# A minibinder against a Micrococcaceae lipoprotein

A phenylalanine stands at the centre of the binding site on this Micrococcaceae lipoprotein, amid helices that present nonpolar side chains bordered by acidic ones. Facing it is a 69-residue minibinder with two helices.

Target: MRVQKKLAVMSIGAAAIFGLTGCGTSLADSCEDFYEFDQEYATEIDRVMSTATSPDASDEDKAKAQDFVQEAREAFEEVVADAEDEEFLSSAGEIPPTYALFERFVEPDMTQEDQMELLQTGGMQSGLEAEAELIELCDAEIN

Starting binder: KKKKKRHHFLNEMAEFAILFPISQLLKILKEDDDDDDDDDDDDEKKKKKNKEQLKFLIEQLKIVEALRN

Modelled complex:
């Protein structure tokens, strides 16, 4: 498959300085992708997770929550993989381990003790801080 | 131009992940008001551990709320 999504100027030498910042996925493009991801997945969290943490939750409800978090992680990882902007990558690159933490948190076989240990040792705060930095960066860029 | 509808995937997941064990610990600590098992120092250490875990979760919730803005 030919990678032609940046068709017109991709014939420039691979090390062209402006090609690194101008032709590929710009900060604005990556921020737009991040916001589309966030709107698609973040708005579903309350519904999906309320169902899965209900006392009446079935194994199917919990499996759906795990699938949801896995799908969200994979979608976010695609945003990161397409990104080329160093400021975006500095924050966004720190986020995937925290998605993995939540993917484990919702596994059907996790006990309450397992969940507590995960929260206490998983490094959740650094991922949250990185997400806040990414949002601040993208708010400044797009507005 | 205020954009205050920002959804934060990790922040919202963290809130759920924190609130669920808070509810479990609160239930456990209410049941520990009974005098059934005062014979063992291990039970008192577990109750203290549960209270420290609850304190940790409440502090994490404050961090989550602060970062949402």
């Amino acid at each position: 498959m030919r990678v032609q999504k940046k068709l017109a100027v991709m014939s420039i030498g691979a090390a062209a300085i402006f090609g690194l910042t101008g032709c590929g996925t710009s900060l604005a493009d990556s921020c737009e992708d991040f916001y589309e991801f966030d709107q698609e997945y973040a708005t579903e969290i309350d519904r999906v997770m309320s169902t899965a943490t209900s006392p009446d939750a079935s194994d199917e409800d919990k499996a759906k929550a795990q699938d949801f978090v896995q799908e969200a992680r994979e979608a976010f990882e695609e945003v990161v993989a397409d990104a080329e902007d160093e400021e975006f990558l500095s924050s966004a690159g720190e986020i995937p381990p925290t998605y993995a933490l939540f993917e484990r948190f919702v596994e059907p076989d996790m006990t309450q003790e397992d969940q507590m240990e995960l929260l206490q040792t998983g490094g959740m705060q650094s991922g949250l801080e990185a997400e806040a930095e990414l949002i601040e960066l993208c708010d400044a860029e797009i507005n | 131009k205020k954009k205050k509808k920002r959804h934060h995937f990790l922040n919202e997941m963290a809130e759920f992940a924190i609130l669920f064990p808070i509810s479990q610990l609160l239930k456990i600590l209410k049941e520990d008001d009974d005098d059934d098992d005062d014979d063992d120092d291990d039970d008192e250490k577990k109750k203290k551990k549960n209270k420290e875990q609850l304190k940790f979760l409440i502090e994490q919730l404050k961090i989550v709320e602060a970062l949402r803005n």

All structures and effects on binding described here are computed, and none is measured.

The binder's first helix sets L10, M13, A14 and A17 against that phenylalanine, target F102. Its second helix runs along the target from M116 to E129. Each step mutates the parent, the best binder so far.

## Step 1: A14L + F16Q + A17I + Q24Y

The variant is a predicted regression from the parent. Binder I17 reaches further than alanine, adding target T53, L119 and M124, but L14 loses M124. Q16 keeps only M49 of the target surface that phenylalanine covered, and Y24 lets go of target Q112. The losses apparently outweigh the added packing, and the parent stays.

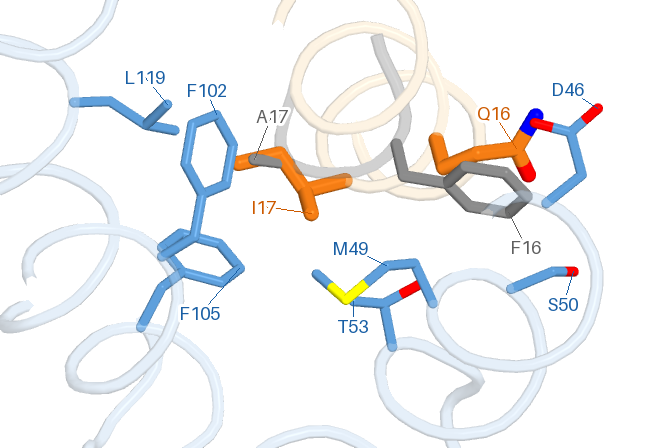
A17I and F16Q (old side chains gray, new ones orange) with target residues in blue, including M49, T53, F102 and F105. Dashes in these pictures mark polar contacts in a single prediction; a bond that most other predictions lack is treated as absent in the text.

## Step 2: R6A + L10F + I18E + L67D

As a result of these mutations, predicted affinity decreases sharply. No reliable complex emerges, so only the parent's contacts offer clues. Binder I18 and L67 rest against target M124 and L128 respectively, where carboxylates would shed water for little return. R6A also removes a salt bridge to target D139, and F10 may crowd the pocket beside Y99.

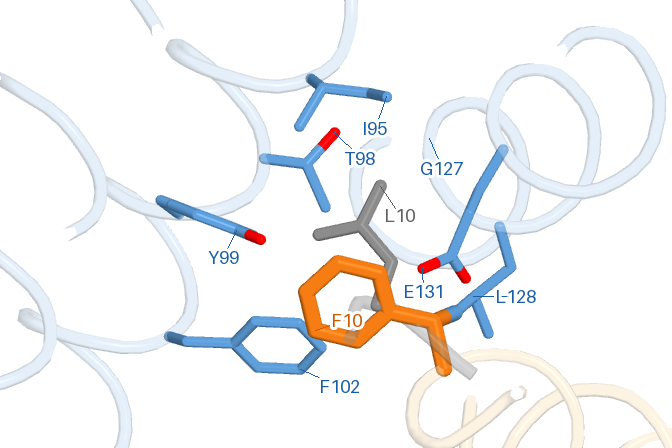
L10F with target I95, T98, Y99, F102 and E131.

## Step 3: K5R + H7E + M13R + L67F

Here the mutations greatly lower modelled binding, leaving the binder's placement uncertain. M13R is a plausible cause, since it puts a charge where methionine lay among target I45, M49, V69 and F102. Binder E7 would also sit near the like charge of target D38.

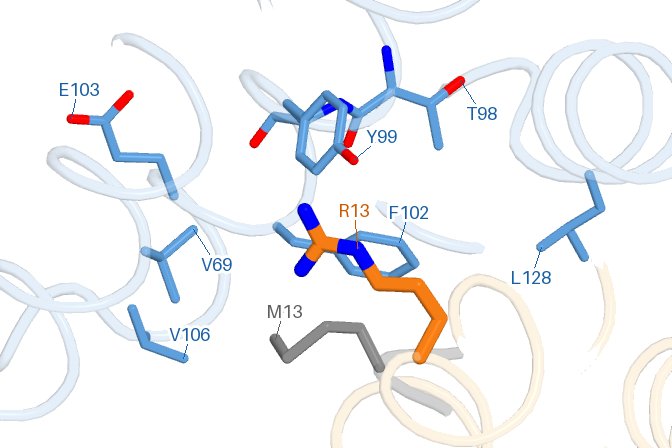
M13R, laid onto the parent's pose, with target V69, Y99 and F102.

## Step 4: F9A + M13H + A14G + F16L

Predicted affinity for this variant goes far down, and no dependable pose is found. Binder F9 and F16 give up their rings, while polar histidine replaces M13 in its nonpolar pocket. Glycine at 14 removes a methyl group from target F102 and may loosen the helix. These effects cannot be separated.

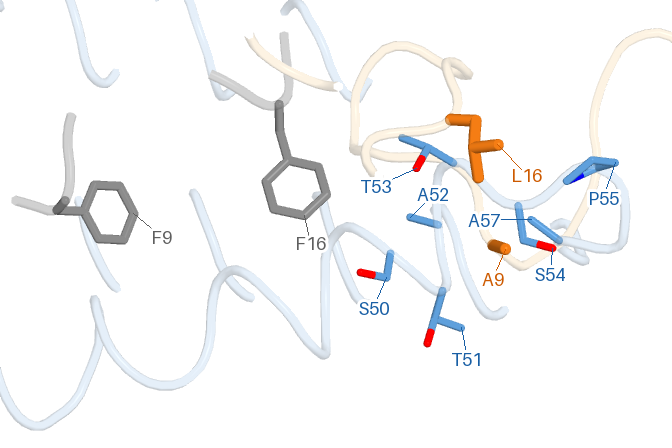
F9A and F16L, laid onto the parent's pose, with target S50, T53 and S54.

## Step 5: K3N + E12Y + A17E + Q60L

Following these mutations, the binder is expected to bind much more weakly. Its position is unresolved, but A17E looks costly: it would press a carboxylate against the rings of target F102 and F105. K3N also gives up a salt bridge to target D139.

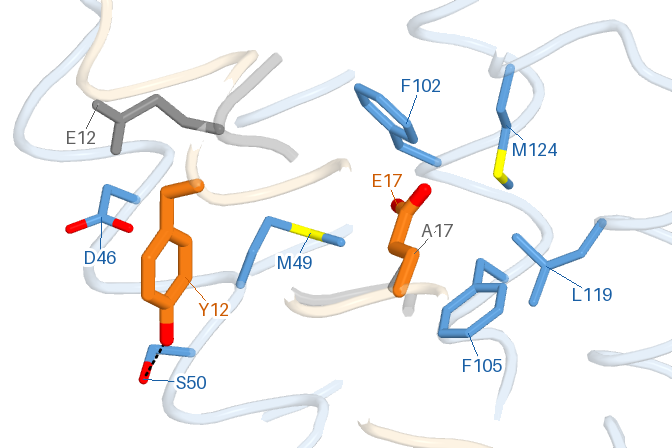
A17E and E12Y with target D46, M49, F102 and F105.

## Step 6: R6K + F16W

The model estimates that this pair boosts binding. Binder W16 still packs on target D46, M49 and S50, and now hydrogen-bonds to D46. An indole offers both a flat face and an NH donor, which suits the border between nonpolar and acidic surface. K6 loses arginine's contacts with target I135 and D139, so tryptophan is the likelier source of the gain. This variant becomes the parent.

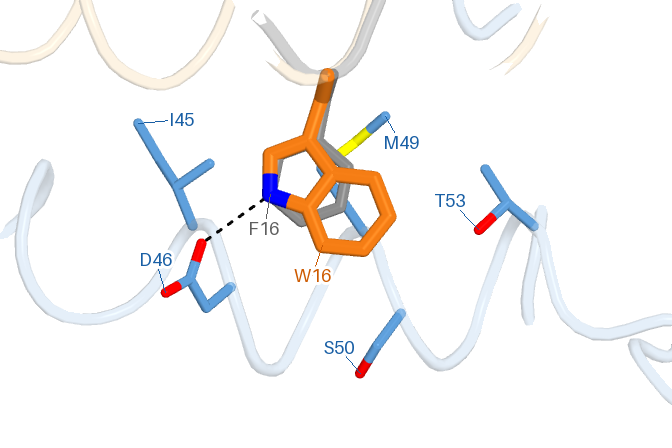
F16W with target I45, D46, M49 and S50.

## Step 7: H8G + F9P + W16H + D32V

This variant is a computed improvement on the parent. Binder H16 preserves the hydrogen bond to target D46 and the packing on M49 and S50 with a smaller ring. P9 keeps target A42 and I45 but abandons the deeper aromatic contacts, G8 loses a hydrogen bond to target D38, and V32 makes no lasting contact. Binder M13 gains target Y99.

The contacts do not readily explain the improvement, though proline may help by stabilizing the start of the helix. All four mutations carry forward.

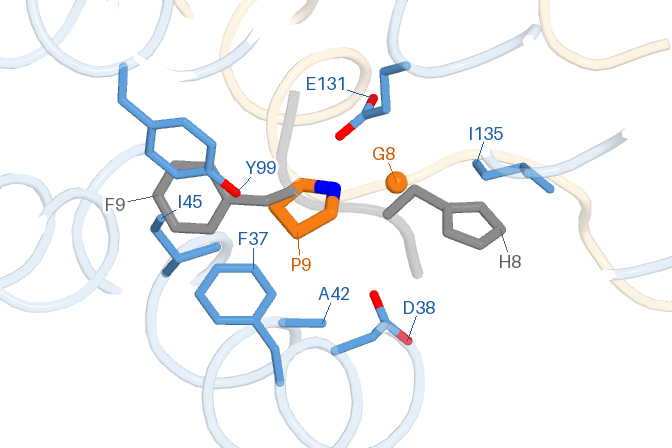
F9P and H8G with target D38, A42, I45 and I135.

## Step 8: P9N + E12D + F56L + L67A

As a result of this set, computed affinity decreases steeply, with no trustworthy pose. The second helix has less to lay on the target, since binder F56 covered L119 and Q120, and L67 covered L128, E129 and A132. N9 also replaces proline's nonpolar ring, while D12 retains a negative charge beside target D46.

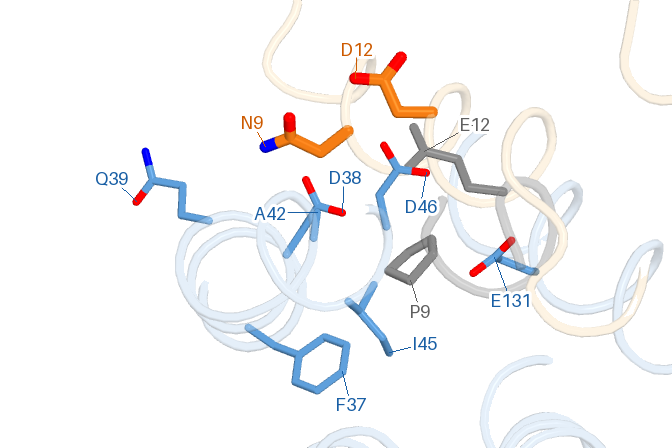
P9N and E12D, laid onto the parent's pose, with target A42, I45 and D46.

## Step 9: K4N + G8Q + M13K + F56L

Here the changes lower predicted binding drastically, and the binder finds no settled position. Lysine has roughly methionine's reach, but its charged tip would enter the pocket between target V69, Y99 and F102. F56L recurs from step 8, so the loss of that ring may contribute too.

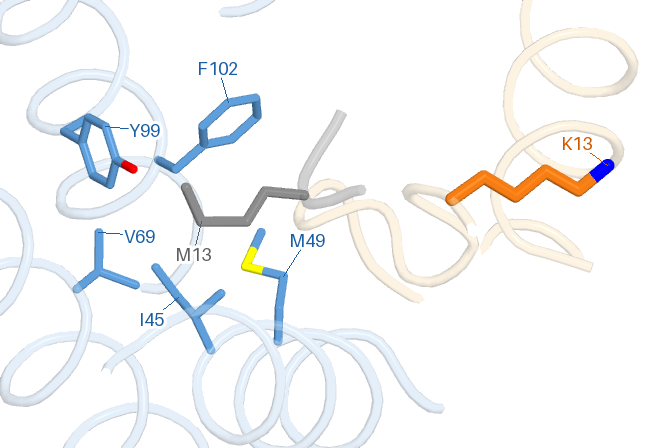
M13K, laid onto the parent's pose, with target I45, M49, V69, Y99 and F102.

## Step 10: K3L + P21S + I28S + D38A

Predicted affinity for this variant goes up. Binder K3 has no stable contact in the parent, whereas L3 packs on target F34, Y35, D38 and I135, giving the amino-terminal loop a hydrophobic foothold. The new serines only graze the target, and binder A38 stays clear of it.

Elsewhere, binder F20 gains target F105 and binder Q60 hydrogen-bonds to target Q125. Leucine offers the most direct explanation, although it is not tested alone. This is the new parent.

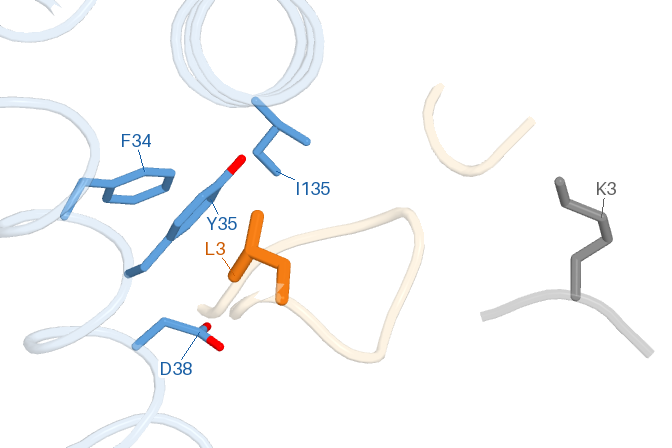
K3L, with the old binder laid onto the new pose, beside target F34, Y35, D38 and I135.

## Step 11: K2E + L10I + Q24K + L25Y

Following these mutations, the binder is predicted to bind about as strongly as before. Binder I10 trades target F102 for G127 and L128 while keeping its backbone hydrogen bond to E131. Position 2 holds target Q39 through the backbone despite the charge reversal. K24 stays on target Q112, and Y25 adds packing on Q112 and M116 without net benefit. The parent is retained.

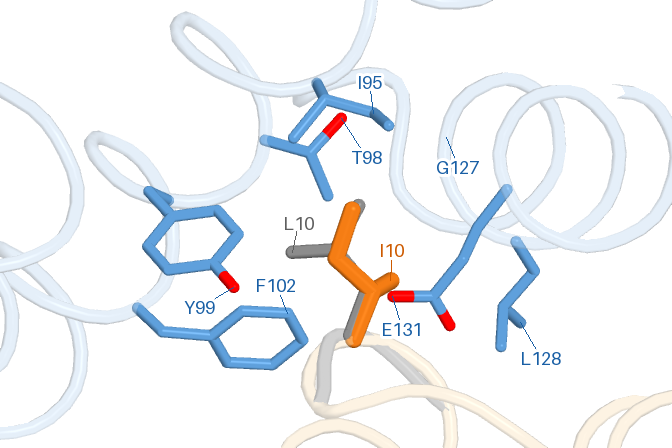
L10I with target I95, Y99, F102, L128 and E131.

## Step 12: L3F + L10S + I18M + K49R

The model estimates that these mutations leave binding essentially unchanged. Binder F3 extends its reach to target C138 and D139. S10 surrenders leucine's packing but adds a hydrogen bond to target E131. M18 and R49 preserve the contacts with target M124 and E113. Gains may be offsetting losses, but leucine at 10 is evidently dispensable in this combination. Nothing carries forward.

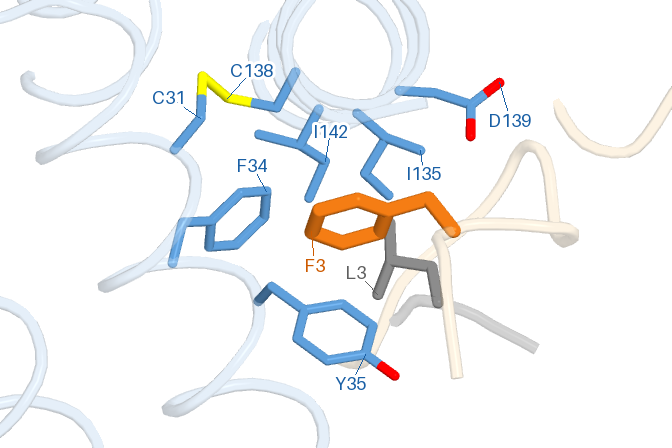
L3F with target F34, Y35, I135, C138 and D139.

## Step 13: K1Y + L10K + A14Q + H16R

The variant is a large predicted regression from the parent. Binder R16 forms a salt bridge with target D46, and K10 hydrogen-bonds to the backbone of target M124. However, K10 leaves target I95 and Y99, Q14 puts an amide against F102 and L128, and Y1 loses the hydrogen bond to N143. Binder I18 and Q60 also slip off target M124. Burying long polar side chains probably costs more than the new bonds repay.

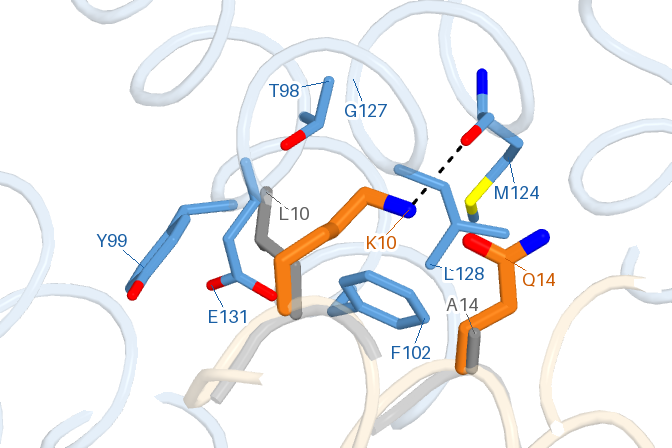
L10K and A14Q with target F102, M124, L128 and E131.

## Step 14: L10K + M13V + H16N + L57S

As a result of these substitutions, expected affinity decreases severely, and no convincing complex forms. Binder K10 again brings charge to a largely nonpolar pocket, and valine may be too short to fill the space left by M13. N16 lacks the ring that lay on target M49, while S57 removes the leucine resting on target M116.

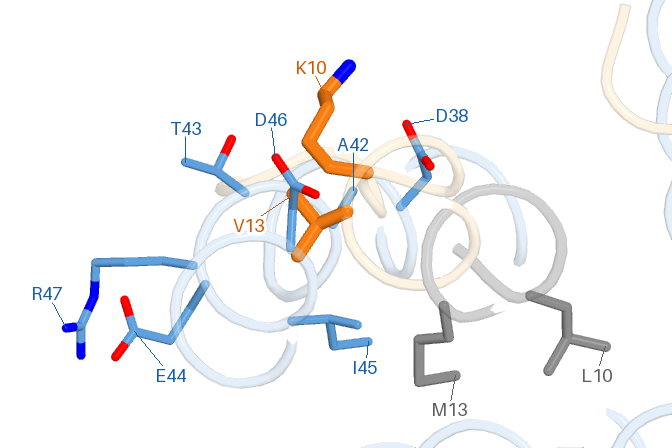
L10K and M13V, laid onto the parent's pose, with target D38, A42, I45 and D46.

## Step 15: K2R + H7I + L10Y + K49Q

Here the mutations lower modelled binding. Binder Y10 adds target M124, G127 and L128 but loses I95, and I7 only brushes the surface. Q49 forfeits the salt bridge to target E113. The amino-terminal loop also loosens: R2 releases target Q39, and L3 loses Y35, D38 and I135. These losses could account for the decline, and the parent stays.

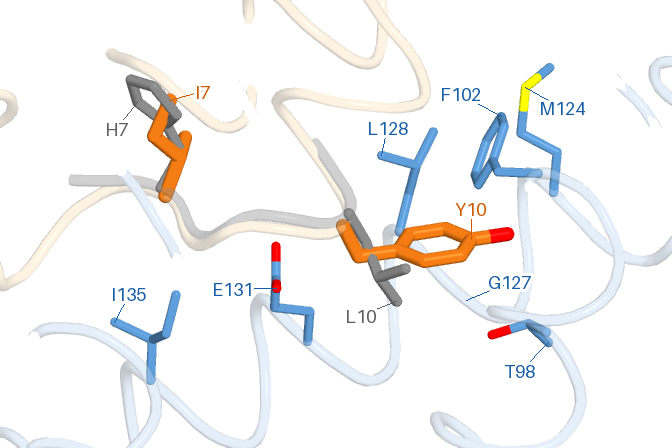
L10Y and H7I with target F102, M124, L128, E131 and I135.

## Step 16: K2S + L25N

Predicted affinity for this variant stays about the same. Binder S2 drops the backbone hydrogen bond to target Q39, while binder S28 gains a hydrogen bond to target Q112. N25, like leucine, makes only glancing contact. Both positions appear peripheral, and the parent is kept.

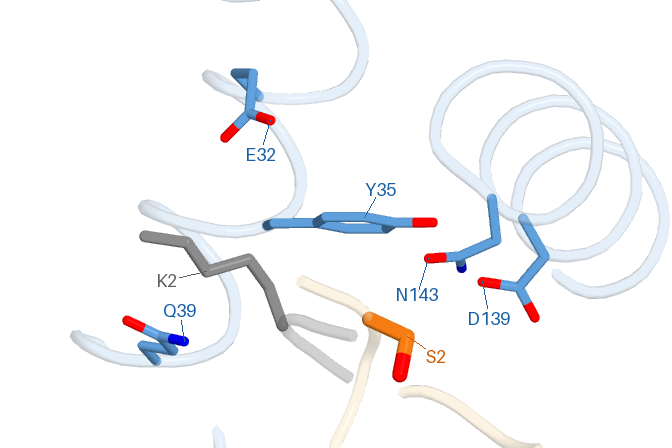
K2S with target Y35, Q39 and N143.

## The final design

The best design is that of step 10, with a confidently modelled interface and far stronger predicted binding than the start. It carries K3L + R6K + H8G + F9P + F16H + P21S + I28S + D32V + D38A.

Final binder: KKLKKKHGPLNEMAEHAILFSISQLLKSLKEVDDDDDADDDDDEKKKKKNKEQLKFLIEQLKIVEALRN

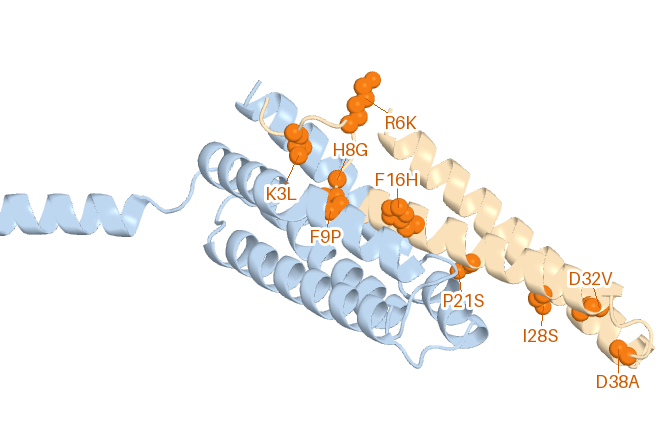
The final complex, with the target pale blue, the binder pale orange and side chains that differ from the start as orange spheres.

## What this target wants

Because mutations come in groups, individual preferences are inferences. The predictions favor a nonpolar core around target F102, with methionine at binder position 13 and alanines at 14 and 17. Every variant replacing any of these fares worse. Position 10 accommodates leucine, isoleucine or, alongside other changes, serine, whereas lysine and aromatic rings appear only in weaker designs.

At binder position 16, the predictions favor a ring that donates a hydrogen bond, histidine or tryptophan, covering target M49 while reaching D46. Proline serves at 9, and leucine or phenylalanine at 3 engages target F34, Y35 and I135. On the second helix, the favored designs retain F56, L57 and L67, with a positive charge at 49 facing target E113.

The changes to avoid are charged or long polar side chains in the core and smaller side chains at the second helix's nonpolar contacts, even though the target's acidic surface might seem to invite more positive charge throughout.